# Shaping a minibinder for a Rufibacter sorting domain protein

The target is the secretion system C-terminal sorting domain-containing protein from Rufibacter sp. DG15C.

Target sequence: MKHFILLVVVCLSFYQLPAQVRKTAPLPTDLKADAKTEAEPLTVSVFPNPTNGVINISLEGFEGKKTDLRIMNVIGNIVYREVVYDPSNHFVKSVDLNKLAKGLYYVKLDAEEYSEVRKVILR

Starting binder: DDFDKEIKKYKKELKKLEKRVEKIPDDENREIAEIMLEASIDFLKNFPKNAKELAKEKGRKKLSKAEKRNLMDMFKLNKKFLVEDLEEQ

Every structure and binding change here is a computed prediction, with nothing measured in the lab.

## Along binder helices 2 and 3

The starting binder is the first baseline. Its Ile35 rests on target Ile121, Glu57 grazes target Asn77, and Met74 lies against target Ile75, Gly76 and Tyr106. Is binding tighter or looser after I35Y, E57K and M74L?

Prediction: Much looser. The mutant has no reliable docked position, so contacts cannot show which substitution is responsible.

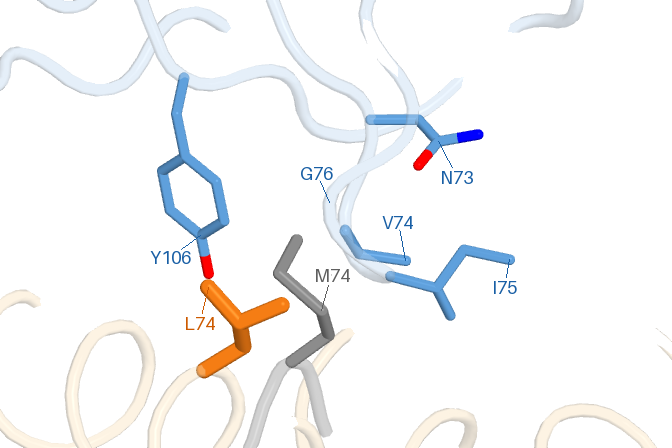
M74L, with the old side chain gray, the new one orange, and target residues including Ile75, Gly76 and Tyr106 blue. In every panel, a dashed line is a polar contact in that particular model; the text counts only contacts that most of the models share.

Do E28N, F43Q and K80N damage binding? Binder Glu28 forms a salt bridge with target Arg123, Phe43 covers target Val74 and Ile75, and Lys80 has no lasting partner.

Prediction: They do, badly. Asn28 loses the bridge, Asn80 stays unengaged, and Gln43 touches target Val74 and hydrogen-bonds to its backbone. A polar amide may be poor cover for this greasy loop.

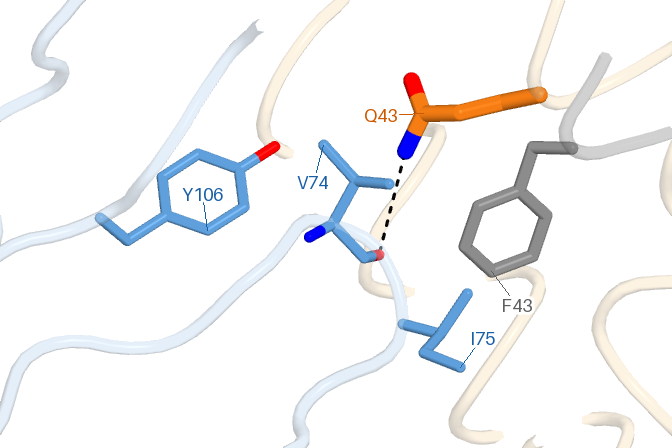
F43Q beside target Val74, Ile75 and Tyr106.

E28S and F43I revisit the residues facing target Arg123 and that loop, while N78T replaces an asparagine with a backbone hydrogen bond to target Tyr106. Is this a stronger binder or a weaker one?

Prediction: Stronger, and it becomes the baseline. Thr78 keeps the backbone bond and adds another hydrogen bond to target Tyr106. Binder Ile43, Ala39 and Met74 meet target Val74, and Glu53 reaches target Ile75. These gains may outweigh the salt bridges that binder positions 28 and 31 lose with target Arg123.

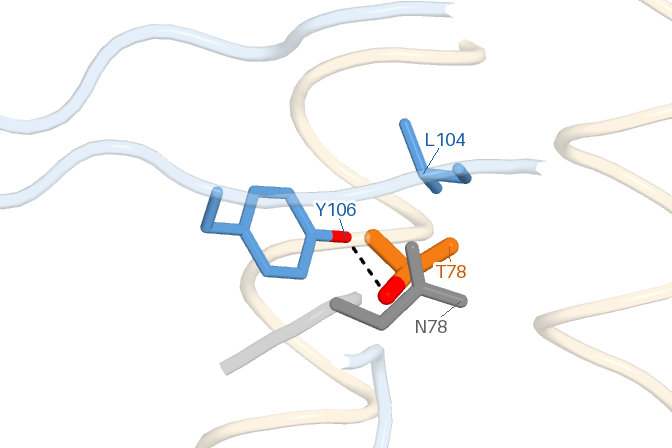
N78T beside target Leu104 and Tyr106.

## The middle of helix 2 and its surroundings

Binder Glu31 now only brushes target Arg123, Ile35 sits on target Gly103 and Ile121, and Leu77 leans on target Tyr106. Where do E31D, I35A and L77V leave binding?

Prediction: Far behind the baseline. No convincing complex forms. All three side chains shrink, which plausibly removes needed packing.

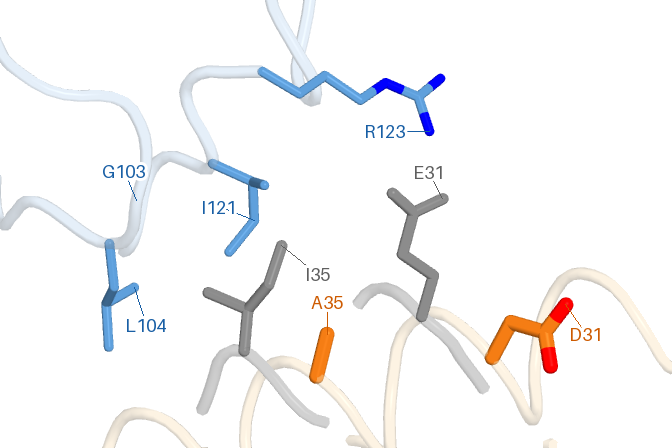
I35A and E31D, overlaid on the baseline's pose, near target Gly103, Ile121 and Arg123.

Does binding tighten or loosen with E31I, A39K and E57R? Binder Glu31 skims target Arg123, Ala39 nestles against target Val74, and Glu57 contacts target Asn77.

Prediction: It loosens sharply. There is no dependable pose to inspect, but a long, charged lysine may not fit where alanine sits.

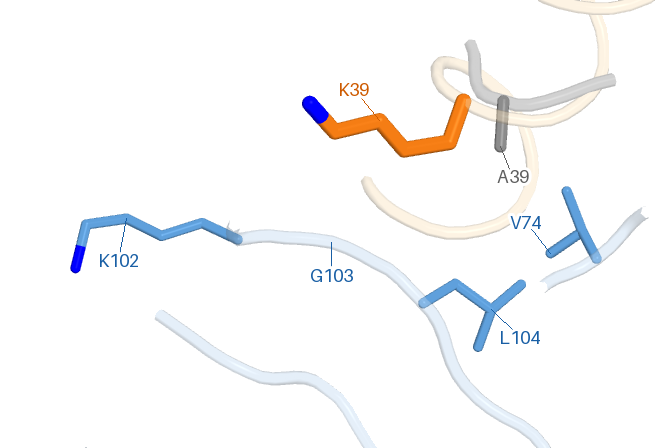
A39K near target Val74, Lys102, Gly103 and Leu104.

I35R, A39N and F81L alter the isoleucine on target Gly103 and Ile121, the alanine on target Val74, and the ring spanning target Tyr106, Val117, Arg118 and Lys119. Does binding suffer?

Prediction: Yes, severely. The binder cannot be placed with confidence. Burying polar groups and losing the ring could both contribute.

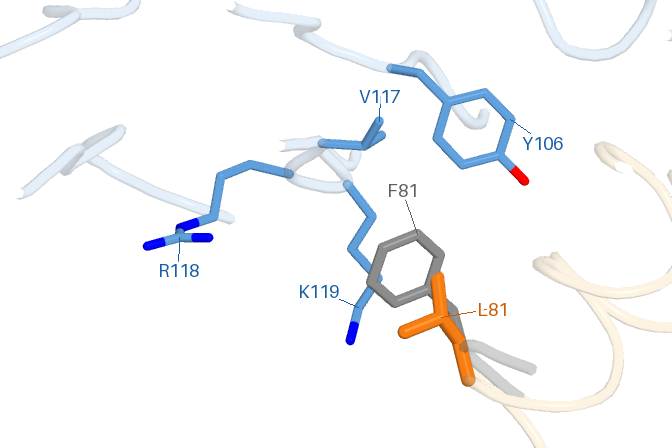
F81L, overlaid on the baseline's pose, with target Tyr106, Val117, Arg118 and Lys119.

Binder Glu31 lightly touches target Arg123, Ile43 meets target Val74, and Leu71 meets target Ile75. Do E31Y, I43V and L71F make a stronger binder or a weaker one?

Prediction: A much weaker one. The new residues keep those partners, but the binder shifts and its Glu53 leaves target Ile75. The contacts offer no clear cause for so large a drop.

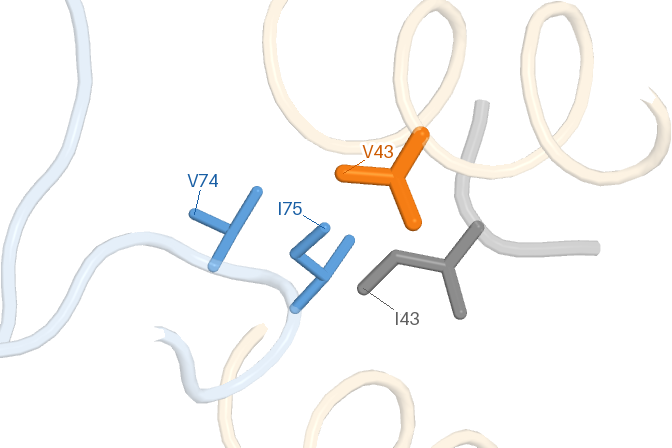
I43V against target Val74 and Ile75.

Where does a mutant with A39E, E57D and L77I stand? The original residues touch target Val74, Asn77 and Tyr106, respectively.

Prediction: Far behind the baseline. Ile77 keeps its partner, but Glu39 moves to target Gly103, Asp57 disengages, and binder Asn50 and Glu53 slip off target Ile75. Making room for glutamate may force this shift.

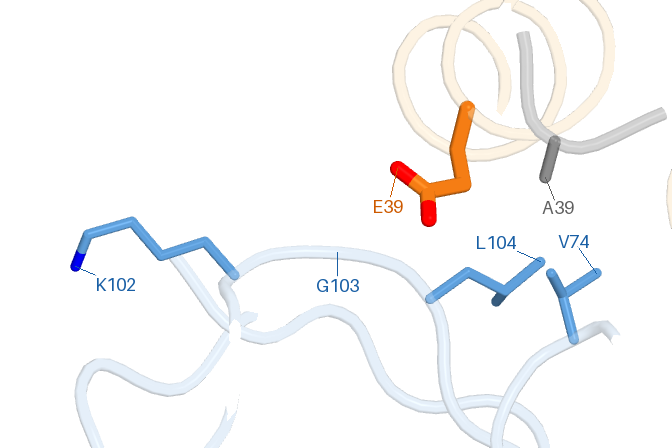
A39E among target Val74, Lys102, Gly103 and Leu104.

## Around the target's Val74 loop

Binder Ile43, Glu53 and Glu57 line up against target Val74, Ile75 and Asn77. Tighter or looser after I43T, E53R and E57Q?

Prediction: Looser. Thr43 scarcely reaches the loop, and Arg53 and Gln57 make no lasting contact. Binder Glu31 regains its bridge to target Arg123, apparently too little to repay the lost packing.

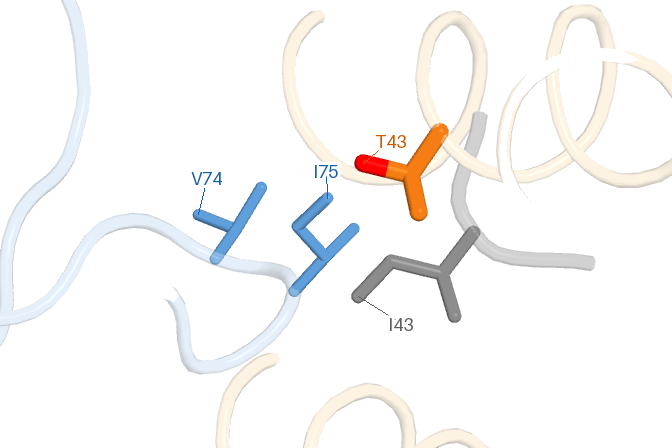
I43T beside target Val74 and Ile75.

Do A39F, I43V and L71I harm binding? Binder Ala39 and Ile43 share target Val74, while Leu71 rests on target Ile75.

Prediction: They do, greatly. Val43 and Ile71 keep their partners, but Phe39 lies on target Lys102, Gly103 and Ile121 in a shifted pose. Its bulk may be what levers binder Asn50 and Glu53 off target Ile75.

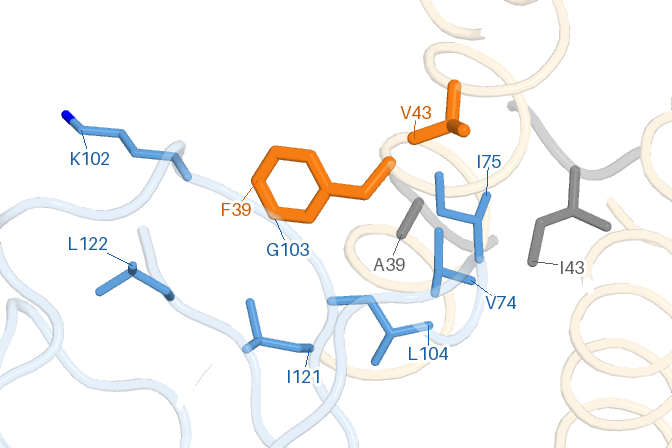
A39F and I43V with target Val74, Ile75, Lys102, Gly103 and Ile121.

Binder Ile32 touches target Pro50 and Ile121, Ala39 and Glu53 hold the target's loop, and Phe81 covers target Tyr106 and Val117 through Lys119. Is the binder stronger or weaker with I32F, A39P, E53L and F81L?

Prediction: Far weaker, with no trustworthy pose. Proline lacks the backbone hydrogen that helices rely on, making A39P a suspect, though the other substitutions may matter too.

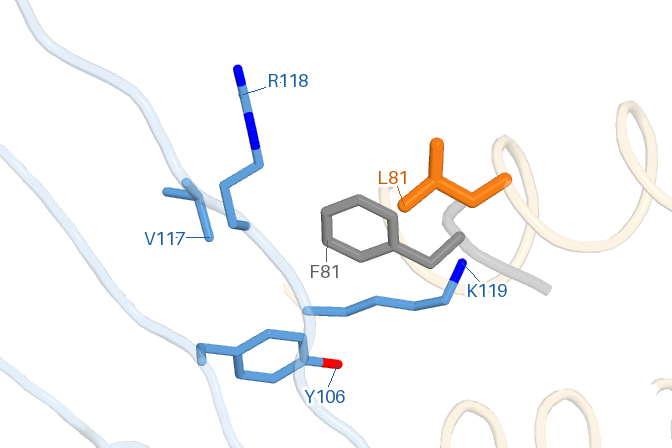
F81L, placed on the baseline's pose, near target Tyr106, Val117 and Lys119.

## The target's strands and neighboring loops

I32N replaces the isoleucine on target Pro50 and Ile121, E53Y the glutamate on target Ile75, and K68L a lysine with no regular target contact. Where does this mutant stand?

Prediction: Ahead, making it the new baseline. Asn32 still touches target Ile121 and hydrogen-bonds to target Arg123. Tyr53 rests on target Ile75 and hydrogen-bonds to target Asn77, while Leu68 stays free. Adding polar bonds while retaining packing probably helps.

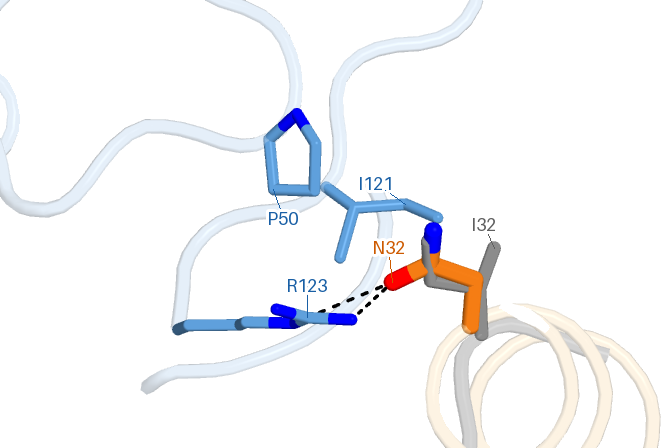
I32N beside target Pro50, Ile121 and Arg123.

Binder Glu31 now bridges to target Arg123, Leu77 touches target Tyr106, and Phe81 spans target Tyr106 and Lys119. Do E31P, L77I and F81V tighten or loosen binding?

Prediction: They loosen it. The pose moves, and Val81 misses target Tyr106, though Ile77 still reaches it. Salt bridges to target Arg123 and Lys119 also vanish, so both packing and charge pairing may be at fault.

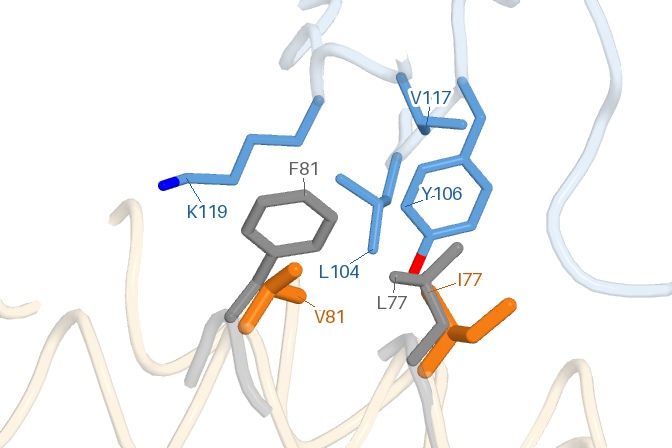
F81V and L77I facing target Leu104, Tyr106, Val117 and Lys119.

Is binding damaged by M36I, E38K, E57Q and D85E? Binder Met36 contacts target Leu104 and Lys119, Glu38 has no steady partner, Glu57 grazes target Asn77, and Asp85 pairs with target Lys119.

Prediction: No, it improves, and this mutant becomes the baseline. Ile36 adds target Ile121 to its contacts, Glu85 preserves the salt bridge, and the other two positions engage no more than before. Branched isoleucine may fit the strands better, though its effect is not isolated.

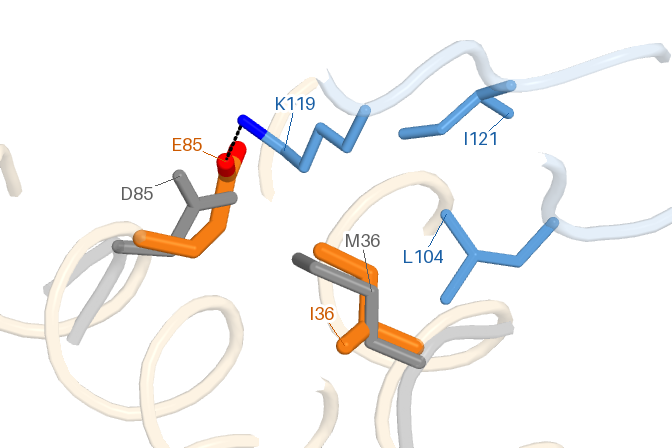
M36I and D85E with target Leu104, Lys119 and Ile121.

## Helix 3 and the rest of the bundle

Binder Asn32 meets target Ile121 and Arg123, Tyr53 covers target Ile75, and Met74 stretches across target Val74, Ile75, Gly76 and Tyr106. Stronger or weaker with N32D, Y53R and M74S?

Prediction: Much weaker. Asp32 gains a salt bridge to target Arg123 as binder Glu31 loses its own. Arg53 and Ser74 hardly reach the target, suggesting that lost hydrophobic cover is costly.

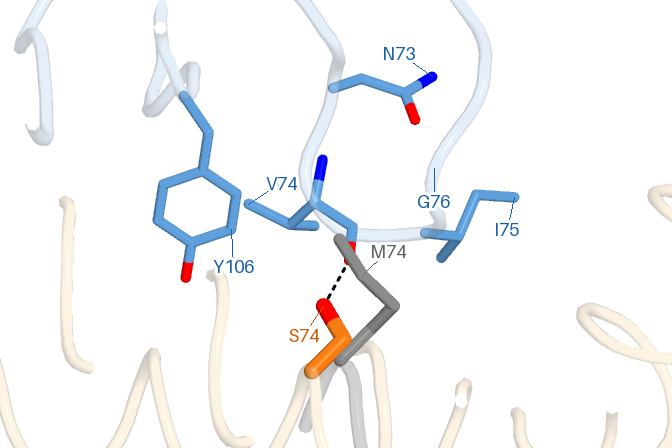
M74S near target Val74, Ile75, Gly76 and Tyr106.

Where do K11Q, E22K and K76D place the binder? None of the replaced residues, on helices 1 and 3, consistently touches the target.

Prediction: About level with the baseline, which is retained. Binder Ser28 picks up a backbone hydrogen bond with target Arg123, but the new side chains remain unengaged, probably explaining the tie.

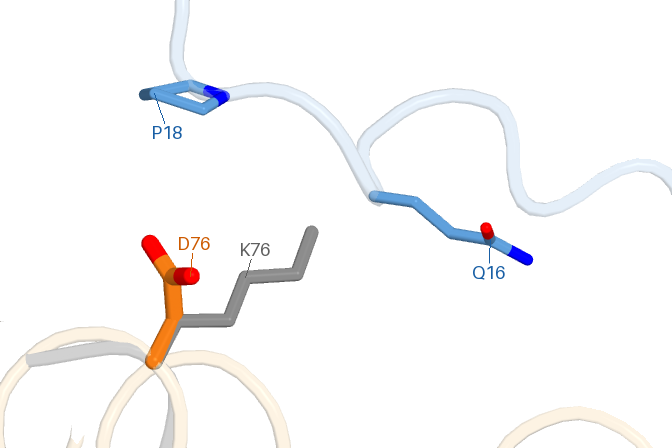
K76D, with the old binder overlaid on the new pose, and target Gln16 and Pro18.

Binder Met74, Leu77 and Phe81 surround target Tyr106, with Met74 also on the target's Val74 loop and Phe81 on target Val117 and Lys119. Tighter or looser after M74I, L77M and F81S?

Prediction: Much looser. Ile74 keeps only target Val74, and Ser81 only target Lys119. Met77 reaches target Tyr106 and Val117, but seemingly cannot replace the lost packing.

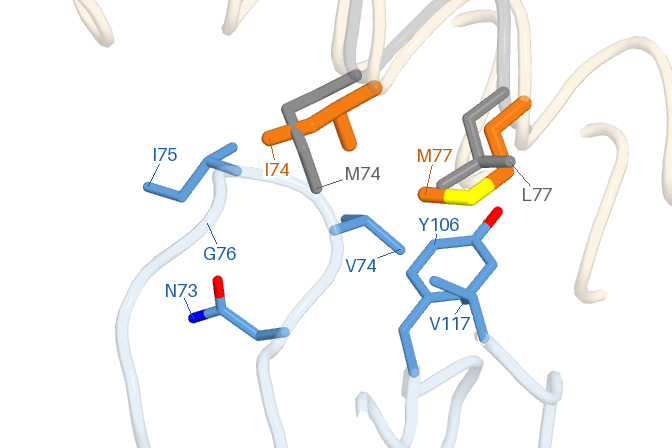
M74I and L77M beside target Val74, Ile75, Tyr106 and Val117.

## The whole interface

The best design carries E28S, I32N, M36I, E38K, F43I, E53Y, E57Q, K68L, N78T and D85E. It is predicted to bind far better than the start, with a confidently modelled interface.

Final binder: DDFDKEIKKYKKELKKLEKRVEKIPDDSNRENAEIILKASIDILKNFPKNAKYLAKQKGRKKLSKAELRNLMDMFKLTKKFLVEELEEQ

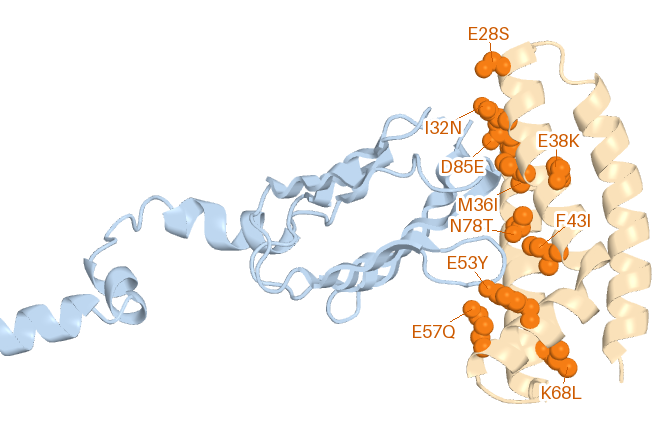
The final complex, with the target pale blue, the binder pale orange and substituted side chains as orange spheres.

The predictions favor hydrophobic cover for target Val74 and Ile75, supplied by binder Ile43, Tyr53, Leu54, Leu71 and the long, flexible Met74. Around target Tyr106, they favor the binder's nonpolar Leu77, aromatic Phe81 and hydrogen-bonding Thr78. Branched Ile35 and Ile36 and small Ala39 on the binder suit the surface formed by target Gly103, Leu104 and Ile121. At the polar edges, binder Glu31 and Asn32 engage target Arg123, and an acid at binder position 85 pairs with target Lys119.

Because substitutions come in groups, each positional preference is an inference. Still, the predictions argue against enlarging binder Ala39, replacing Ile35 or Met74, shrinking Phe81, making position 43 polar, or giving up hydrophobic packing in exchange for a salt bridge.